The target is a DUF2383 domain-containing protein from Flavobacteriia, possibly a single domain of it. The binding site lies on its helices, and the binder is a 77-residue minibinder.

Target sequence: MDSKVKTEQYLNSILEKTYDAQRGYANASEVVENVDLKRWFAQQGAKRTRYAASITGEMKGMNESPEFDGSVKGDLHRSWMNIKAALSGNKDETVLEECLRGEQAAIEEYSEVLKHREELPQTVVSVLEAQKDEIQSTVNQIKRLEDVAAHIND

Starting binder: MSEMQRKLAALDDEELERMIDRFEALGPESLLDFAVLVAAVAAGDSPSAAARQYGISLEEARARIRRGRRRFLRYFQ

Predicted structure:
């Protein structure tokens, strides 16, 4: 397989996750009740827009247009989260739990792609490593926010 | 609160993933059926809201919801 085609395949899989995350954070911002969390989620959504821009920038000049529609599975998860949140006594915790799962799946996707780093341009590897590190930081922040949200009713 | 809403909310993450996998194994149209069903339930049992979300006619949304519900209930048992 041509390395340019492999690179495009890897980046498209990441891009799909990135658009799903952007949409997920936008939805999370609408669902949560805590005003500081609404702002924090909006900021995470903005970060995902910038991640997508960096990824599409690396795809410039490649043979294929990037895929950008997101996924039906992502839509399912967002709708299911809204159902659970509507029935939950703790909407903020429910939403944070779902964001955590989504971000951990994203880290797994980045890690899987980065196993093939020798097949990727160095600029791509640098972008993906930086984004993965930022996503890991976000996961750690979500875990702290979950602890706070879980104890609000205490 | 509808019976479908209660059943969907009762799924844990692994159960949801298995359900998604079952619909996906039947093809992309079946997965879309499930997606439209879940969207309608999330919107308070509103087929019209699901239709708007997926850019489809109300008639198509209702058909997809009927198929999705039938299959979901078979798997949920």
């Amino acid at each position: 397989m041509d390395s340019k085609v492999k690179t495009e395949q890897y980046l498209n899989s990441i891009l799909e996750k990135t658009y799903d995350a952007q949409r997920g954070y936008a939805n999370a911002s609408e669902v949560v009740e805590n005003v500081d969390l609404k702002r924090w989620f909006a900021q995470q959504g903005a970060k995902r827009t910038r991640y997508a821009a960096s990824i599409t920038g690396e795809m410039k000049g490649m043979n294929e247009s990037p895929e950008f529609d997101g996924s039906v599975k992502g839509d399912l998860h967002r709708s299911w989260m809204n159902i659970k949140a509507a029935l939950s006594g703790n909407k903020d915790e429910t939403v944070l739990e779902e964001c955590l799962r989504g971000e951990q799946a994203a880290i797994e996707e980045y890690s899987e792609v980065l196993k093939h780093r020798e097949e990727l341009p160095q600029t791509v590897v640098s972008v993906l490593e930086a984004q993965k590190d930022e996503i890991q930081s976000t996961v750690n922040q979500i875990k702290r926010l979950e602890d706070v949200a879980a104890h609000i009713n205490d | 609160m509808s019976e479908m809403q209660r059943k969907l909310a009762a799924l844990d993450d692994e159960e949801l993933e298995r359900m998604i996998d079952r619909f996906e194994a039947l093809g992309p149209e079946s997965l879309l059926d499930f997606a439209v069903l879940v969207a309608a339930v999330a919107a308070g049992d509103s087929p019209s809201a699901a239709a708007r979300q997926y850019g489809i006619s109300l008639e198509e949304a209702r058909a997809r919801i009927r198929r999705g519900r039938r299959r979901f209930l078979r798997y949920f048992q």

The target's site combines nonpolar Val72, Leu76, Trp80, Ile83 and Leu87 with polar His77, Ser79 and Asn82 and charged Lys73, Asp75, Lys84, Glu98 and Arg101. Every effect here comes from comparing computer-predicted interfaces, so neither structures nor outcomes are measured.

Each round alters the reference, the best binder so far. Changes carry forward only when the variant scores above it.

What does Ala9→Val do in the binder's first helix? Predicted binding is essentially unchanged. Alanine only grazes target Ile83, Lys84 and Leu87, whereas valine rests against Leu87. Binder Asp13 gains a salt bridge to target Lys84, but binder Leu8 loses its contacts with target Trp80 and Ile83, so gains and losses may cancel.

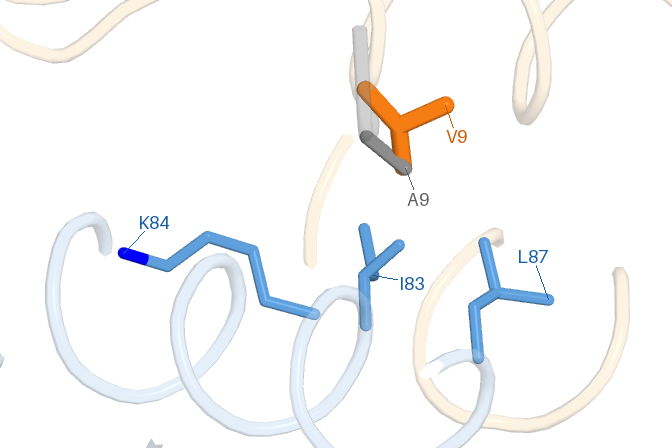
Ala9→Val beside target Ile83, Lys84 and Leu87, with the old side chain gray, the new one orange and target residues blue. Each close-up shows one of several predicted models, with close polar atoms joined by dashes; some don't hold up in repeat predictions, and the text doesn't count them.

How does Leu8→Ala, one residue earlier, fare? It scores about level with the reference. Leucine lies against target Ile83 and makes a backbone hydrogen bond to target Trp80; alanine gives up both but touches Trp80. Binder Leu11 also meets that ring, perhaps making up for the smaller side chain.

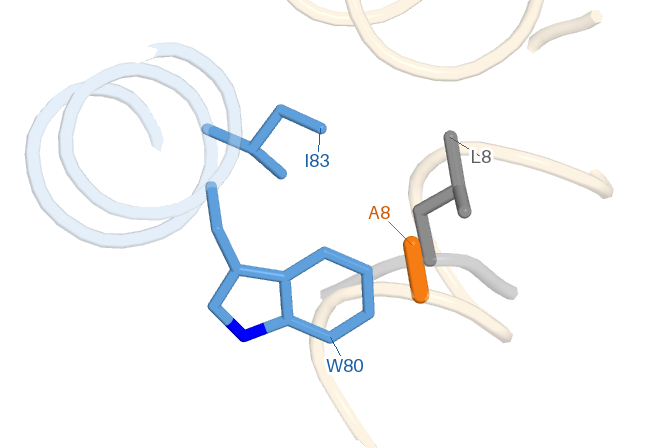
Leu8→Ala with target Trp80 and Ile83.

What follows from Ala35→Leu in the third helix? Predicted affinity holds roughly steady. Leucine keeps alanine's contact with target Leu76 and extends to target Asp75, while binder Val38 loses touch with target Trp80. There seems to be room for bulk here, but little reward.

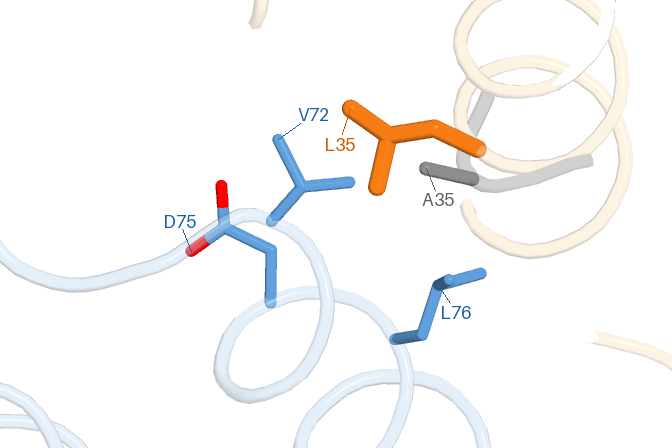
Ala35→Leu with target Val72, Asp75 and Leu76.

What happens with Leu8→Lys/Asp12→Glu? Predicted affinity is far lower, and the variant cannot be placed reliably on the target. Binder Asp12, in a loop, only skims target Trp80, whereas Leu8 engages both Trp80 and Ile83. A charge beside those nonpolar side chains is a plausible cause, though neither change is tested alone.

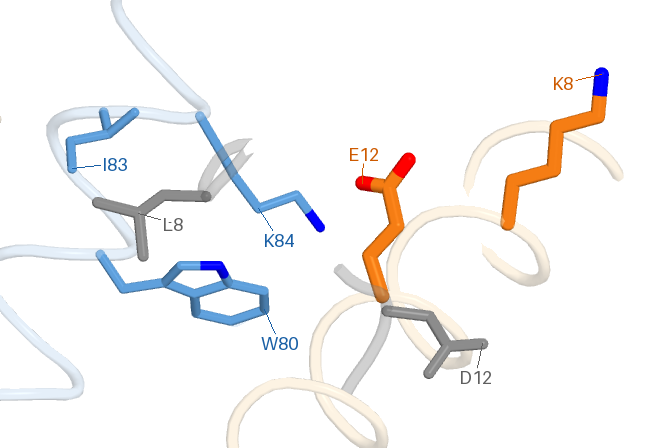
Leu8→Lys/Asp12→Glu laid onto the reference pose, with target Trp80, Ile83 and Lys84.

How does Lys7→Arg/Leu16→Phe/Ile20→Val compare? Predicted binding stays much the same. Neither residue at binder position 7 holds a lasting contact. In the second helix, phenylalanine adds target Leu76 to leucine's partners, His77 and Trp80, while valine keeps target Lys73 and Leu76 but drops His77. The larger side chain may offset the smaller.

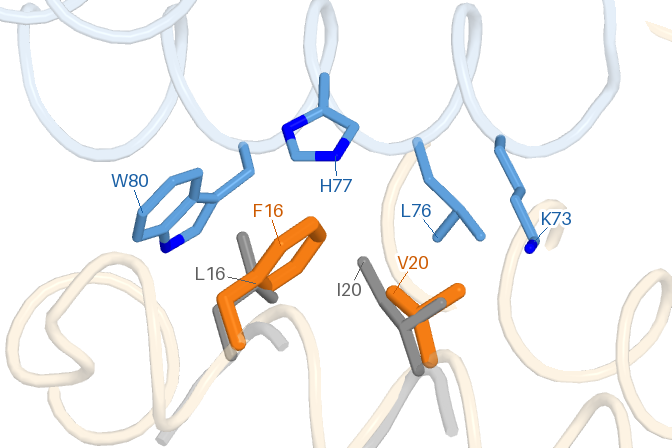
Leu16→Phe/Ile20→Val with target Lys73, Leu76, His77 and Trp80.

What is the effect of Gln5→Arg in the first helix? Predicted affinity hardly moves. Glutamine leans on target Leu87, while arginine only brushes it and target Ile83, suggesting that this glutamine contact contributes little.

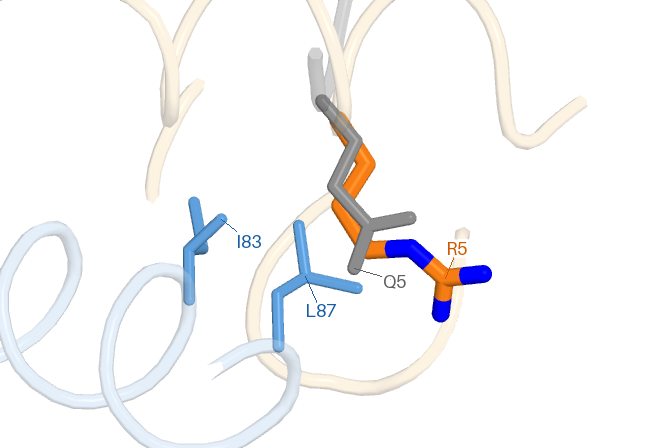
Gln5→Arg with target Ile83 and Leu87.

What comes of Glu24→Tyr/Val38→Tyr? The pair is expected to reduce affinity sharply, and no dependable binding arrangement emerges. In the reference, second-helix Glu24 forms a salt bridge with target Lys73, and third-helix Val38 nestles among target Leu76, Ser79 and Trp80. Tyrosine removes the charge at one position and may overcrowd the other; their shares cannot be separated.

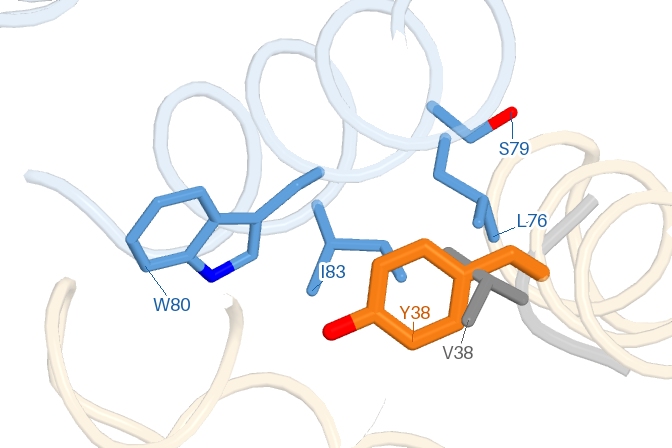
Val38→Tyr with target Leu76, Ser79, Trp80 and Ile83.

Where does Leu31→Gly/Ala35→Leu, both in the third helix, land? It scores about even with the reference. Glycine gives up leucine's contact with target Val72, but the new Leu35 covers both Val72 and target Leu76, possibly compensating. The salt bridge to target Lys73 passes from binder Glu24 to Glu17.

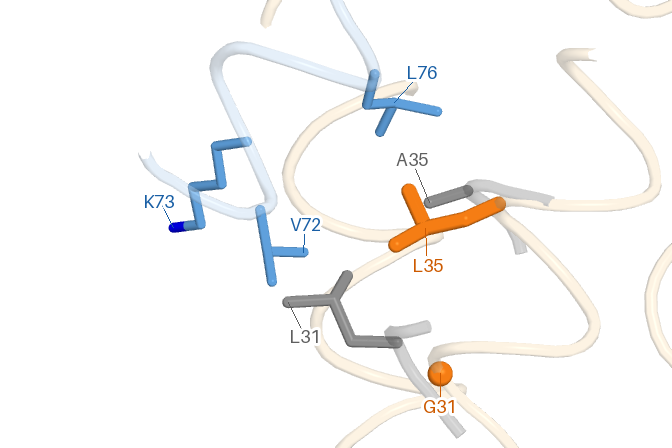
Leu31→Gly/Ala35→Leu with target Val72, Lys73 and Leu76.

What does Leu8→His do? Predicted affinity decreases. The binder's placement becomes uncertain, so histidine's contacts cannot be read. Since alanine is tolerated here, the trouble is probably a rigid, polar ring beside target Trp80 and Ile83 more than the loss of leucine.

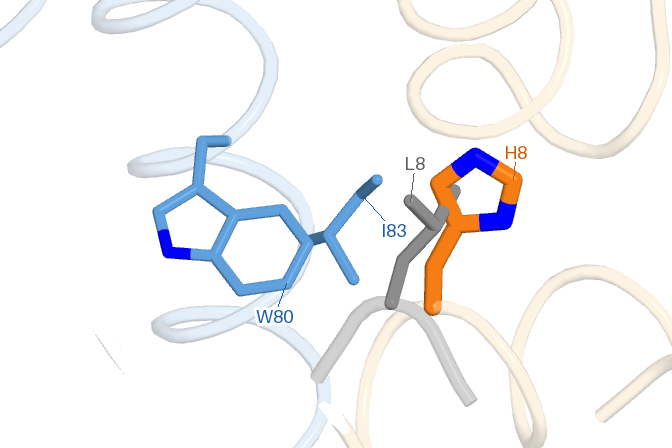
Leu8→His with target Trp80 and Ile83.

How does Ile20→Arg/Ala35→Val fare? Predicted binding is about unchanged. Arginine still lies along target Lys73 and Leu76, but brings its positive charge near that lysine and lacks isoleucine's contact with target His77. Valine reaches target Val72 as well as Leu76. Binder Tyr54 gains a hydrogen bond to target Asp75 as binder Glu17 loses one to His77, so the effects may balance.

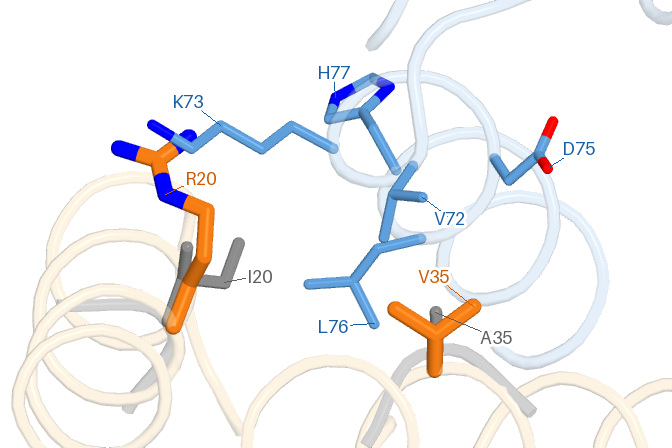
Ile20→Arg/Ala35→Val with target Val72, Lys73, Asp75, Leu76 and His77.

What happens with Met1→Pro at the binder's amino terminus? Predicted affinity is higher, and this variant becomes the reference. Methionine has no settled contact, whereas proline sits against target Leu87, taking over from binder Gln5. Its compact, rigid ring may cover that leucine at less cost in flexibility. Binder Asp13 also comes against target Trp80.

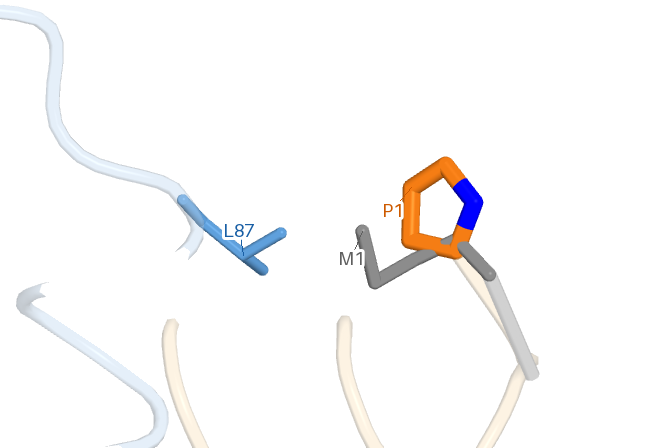
Met1→Pro with target Leu87.

What follows from Ala9→Gly/Glu24→Pro? The variant scores below the new reference. There, Ala9 touches target Lys84, which glycine scarcely reaches, and Glu24 forms a salt bridge to target Lys73, which proline cannot make. Glycine and proline also tend to destabilize helices, so either change could be responsible.

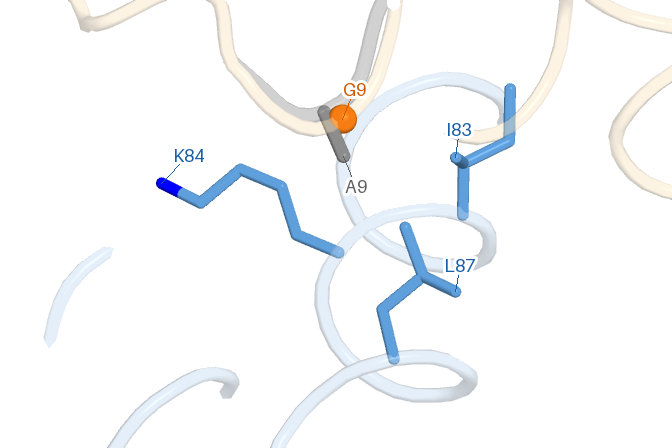
Ala9→Gly with target Ile83, Lys84 and Leu87.

How does Leu8→Phe compare? Predicted binding is reduced. Phenylalanine still meets target Ile83, but the backbone hydrogen bond to target Trp80 disappears. Binder Ala9, Leu16 and Val38 also lose target Lys84, His77 and Trp80, respectively. As with histidine, a ring seems to fit poorly here, even a nonpolar one.

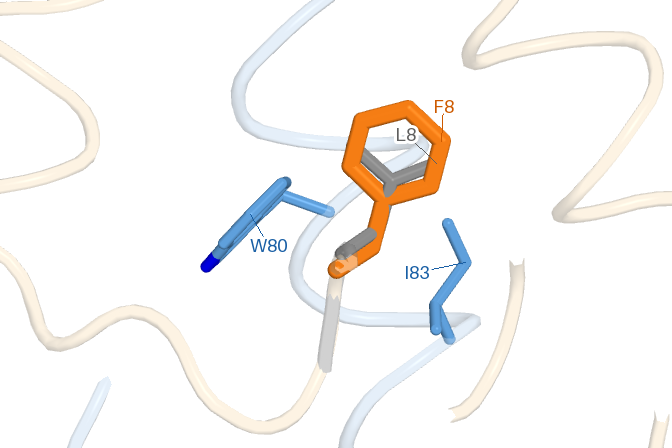
Leu8→Phe with target Trp80 and Ile83.

What comes of Ala9→Ile/Ala35→Thr/Ala42→Val? Predicted affinity decreases steeply, leaving no trustworthy picture of the complex. In the reference, Ala9 meets target Lys84, Ala35 meets target Leu76, and third-helix Ala42 meets target Ser79 and Ile83. All three replacements branch at the beta carbon, which can strain helices and crowd close contacts. Valine is tolerated at 9 and 35 in earlier rounds, casting some suspicion on 42 without isolating it.

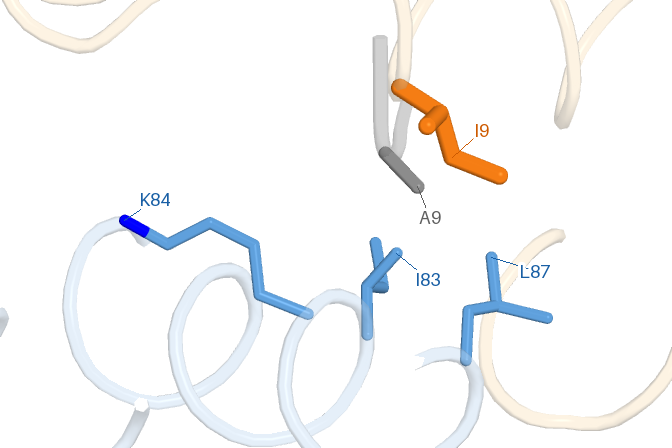
Ala9→Ile with target Ile83, Lys84 and Leu87.

What is the effect of Asp13→Gly/Ala42→Asp? The pair is expected to enhance affinity, and both changes enter the reference. Asp13, in the second helix, touches target Trp80 and forms a salt bridge with target Arg101, but sits near the negative charge of target Glu98. Glycine largely gives up those contacts and removes the likely repulsion. Asp42 keeps alanine's contacts with target Ser79 and Ile83 and adds a hydrogen bond to target Asn82. Binder Ala9 and Leu11 gain backbone hydrogen bonds to target Lys84, perhaps because glycine lets the nearby loop settle. Neither change can be credited alone.

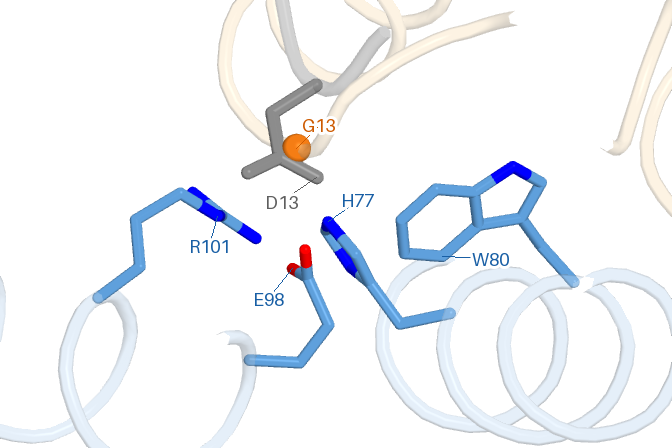
Asp13→Gly with target His77, Trp80, Glu98 and Arg101.

Where does Glu17→Asp/Asp42→Asn/Tyr54→Arg land? Predicted affinity increases, making this the reference. In the second helix, Asp17 preserves glutamate's hydrogen bond to target His77 and salt bridge to target Arg101. Asn42 stays against target Ser79 and Ile83 but lets go of Asn82. In the fourth helix, Tyr54 hardly reaches target Asp75, whereas arginine forms a salt bridge with it. That pairing is an appealing explanation, though not isolated: binder Gly13 also gains a backbone hydrogen bond to target Arg101, and binder Leu32 meets target Val72.

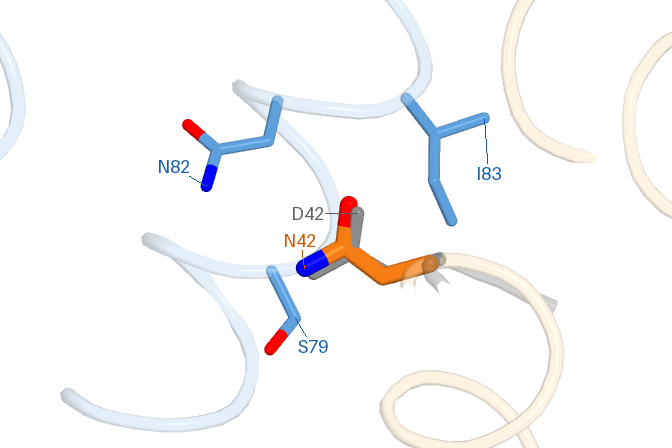
Asp42→Asn with target Ser79, Asn82 and Ile83.

What happens with Leu11→Glu/Leu32→Val/Asn42→Thr? The variant scores far below the reference, and its position on the target is unresolved. In the reference, loop residue Leu11 makes a backbone hydrogen bond to target Lys84, third-helix Leu32 covers target Val72, and Asn42 lies against target Ser79 and Ile83. Glutamate might unsettle the loop, and valine might fall short. Threonine again puts a beta branch at 42, a suggestive but unproven link with the earlier valine there.

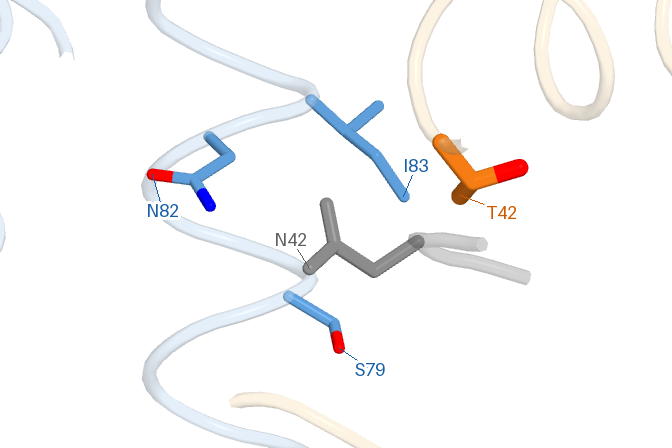
Asn42→Thr with target Ser79, Asn82 and Ile83.

The best design overall carries Met1→Pro/Asp13→Gly/Glu17→Asp/Ala42→Asn/Tyr54→Arg. Its predicted affinity is far higher than the starting binder's, and its interface is modelled with confidence.

Its sequence: PSEMQRKLAALDGEELDRMIDRFEALGPESLLDFAVLVAAVNAGDSPSAAARQRGISLEEARARIRRGRRRFLRYFQ

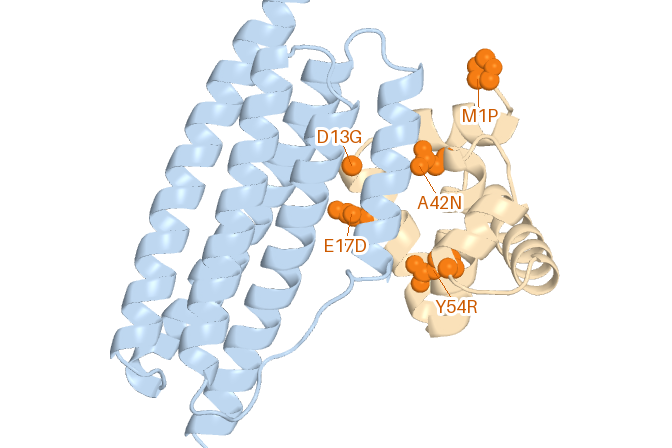
The final complex, with the target pale blue, the binder pale orange and side chains that differ from the start as orange spheres.

The predictions favor a binder that covers the target's nonpolar residues with well-fitting, mostly nonpolar side chains. Binder Leu16, Ile20, Phe34, Ala35 and Val38 gather around target Leu76 and Trp80, with binder Leu31 and Leu32 over target Val72. Binder Leu8 and Val41 cover target Ile83, and Pro1, the only improvement tested alone, covers target Leu87. Positions 16, 20, 31 and 35 allow some variation, while position 8 accepts leucine or alanine.

Around this core, they favor complementary charges: acidic binder residues at 17 and 24 for target Arg101 and Lys73, and arginine at 54 for target Asp75. The leading variants also have glycine at 13, aspartate or asparagine at 42, and backbone hydrogen bonds to target Trp80 and Lys84.

They disfavor rings at binder position 8. Less certainly, because these come only in combination, they argue against lysine at 8, tyrosine at 38, beta-branched residues at 42, and tyrosine or proline in place of Glu24.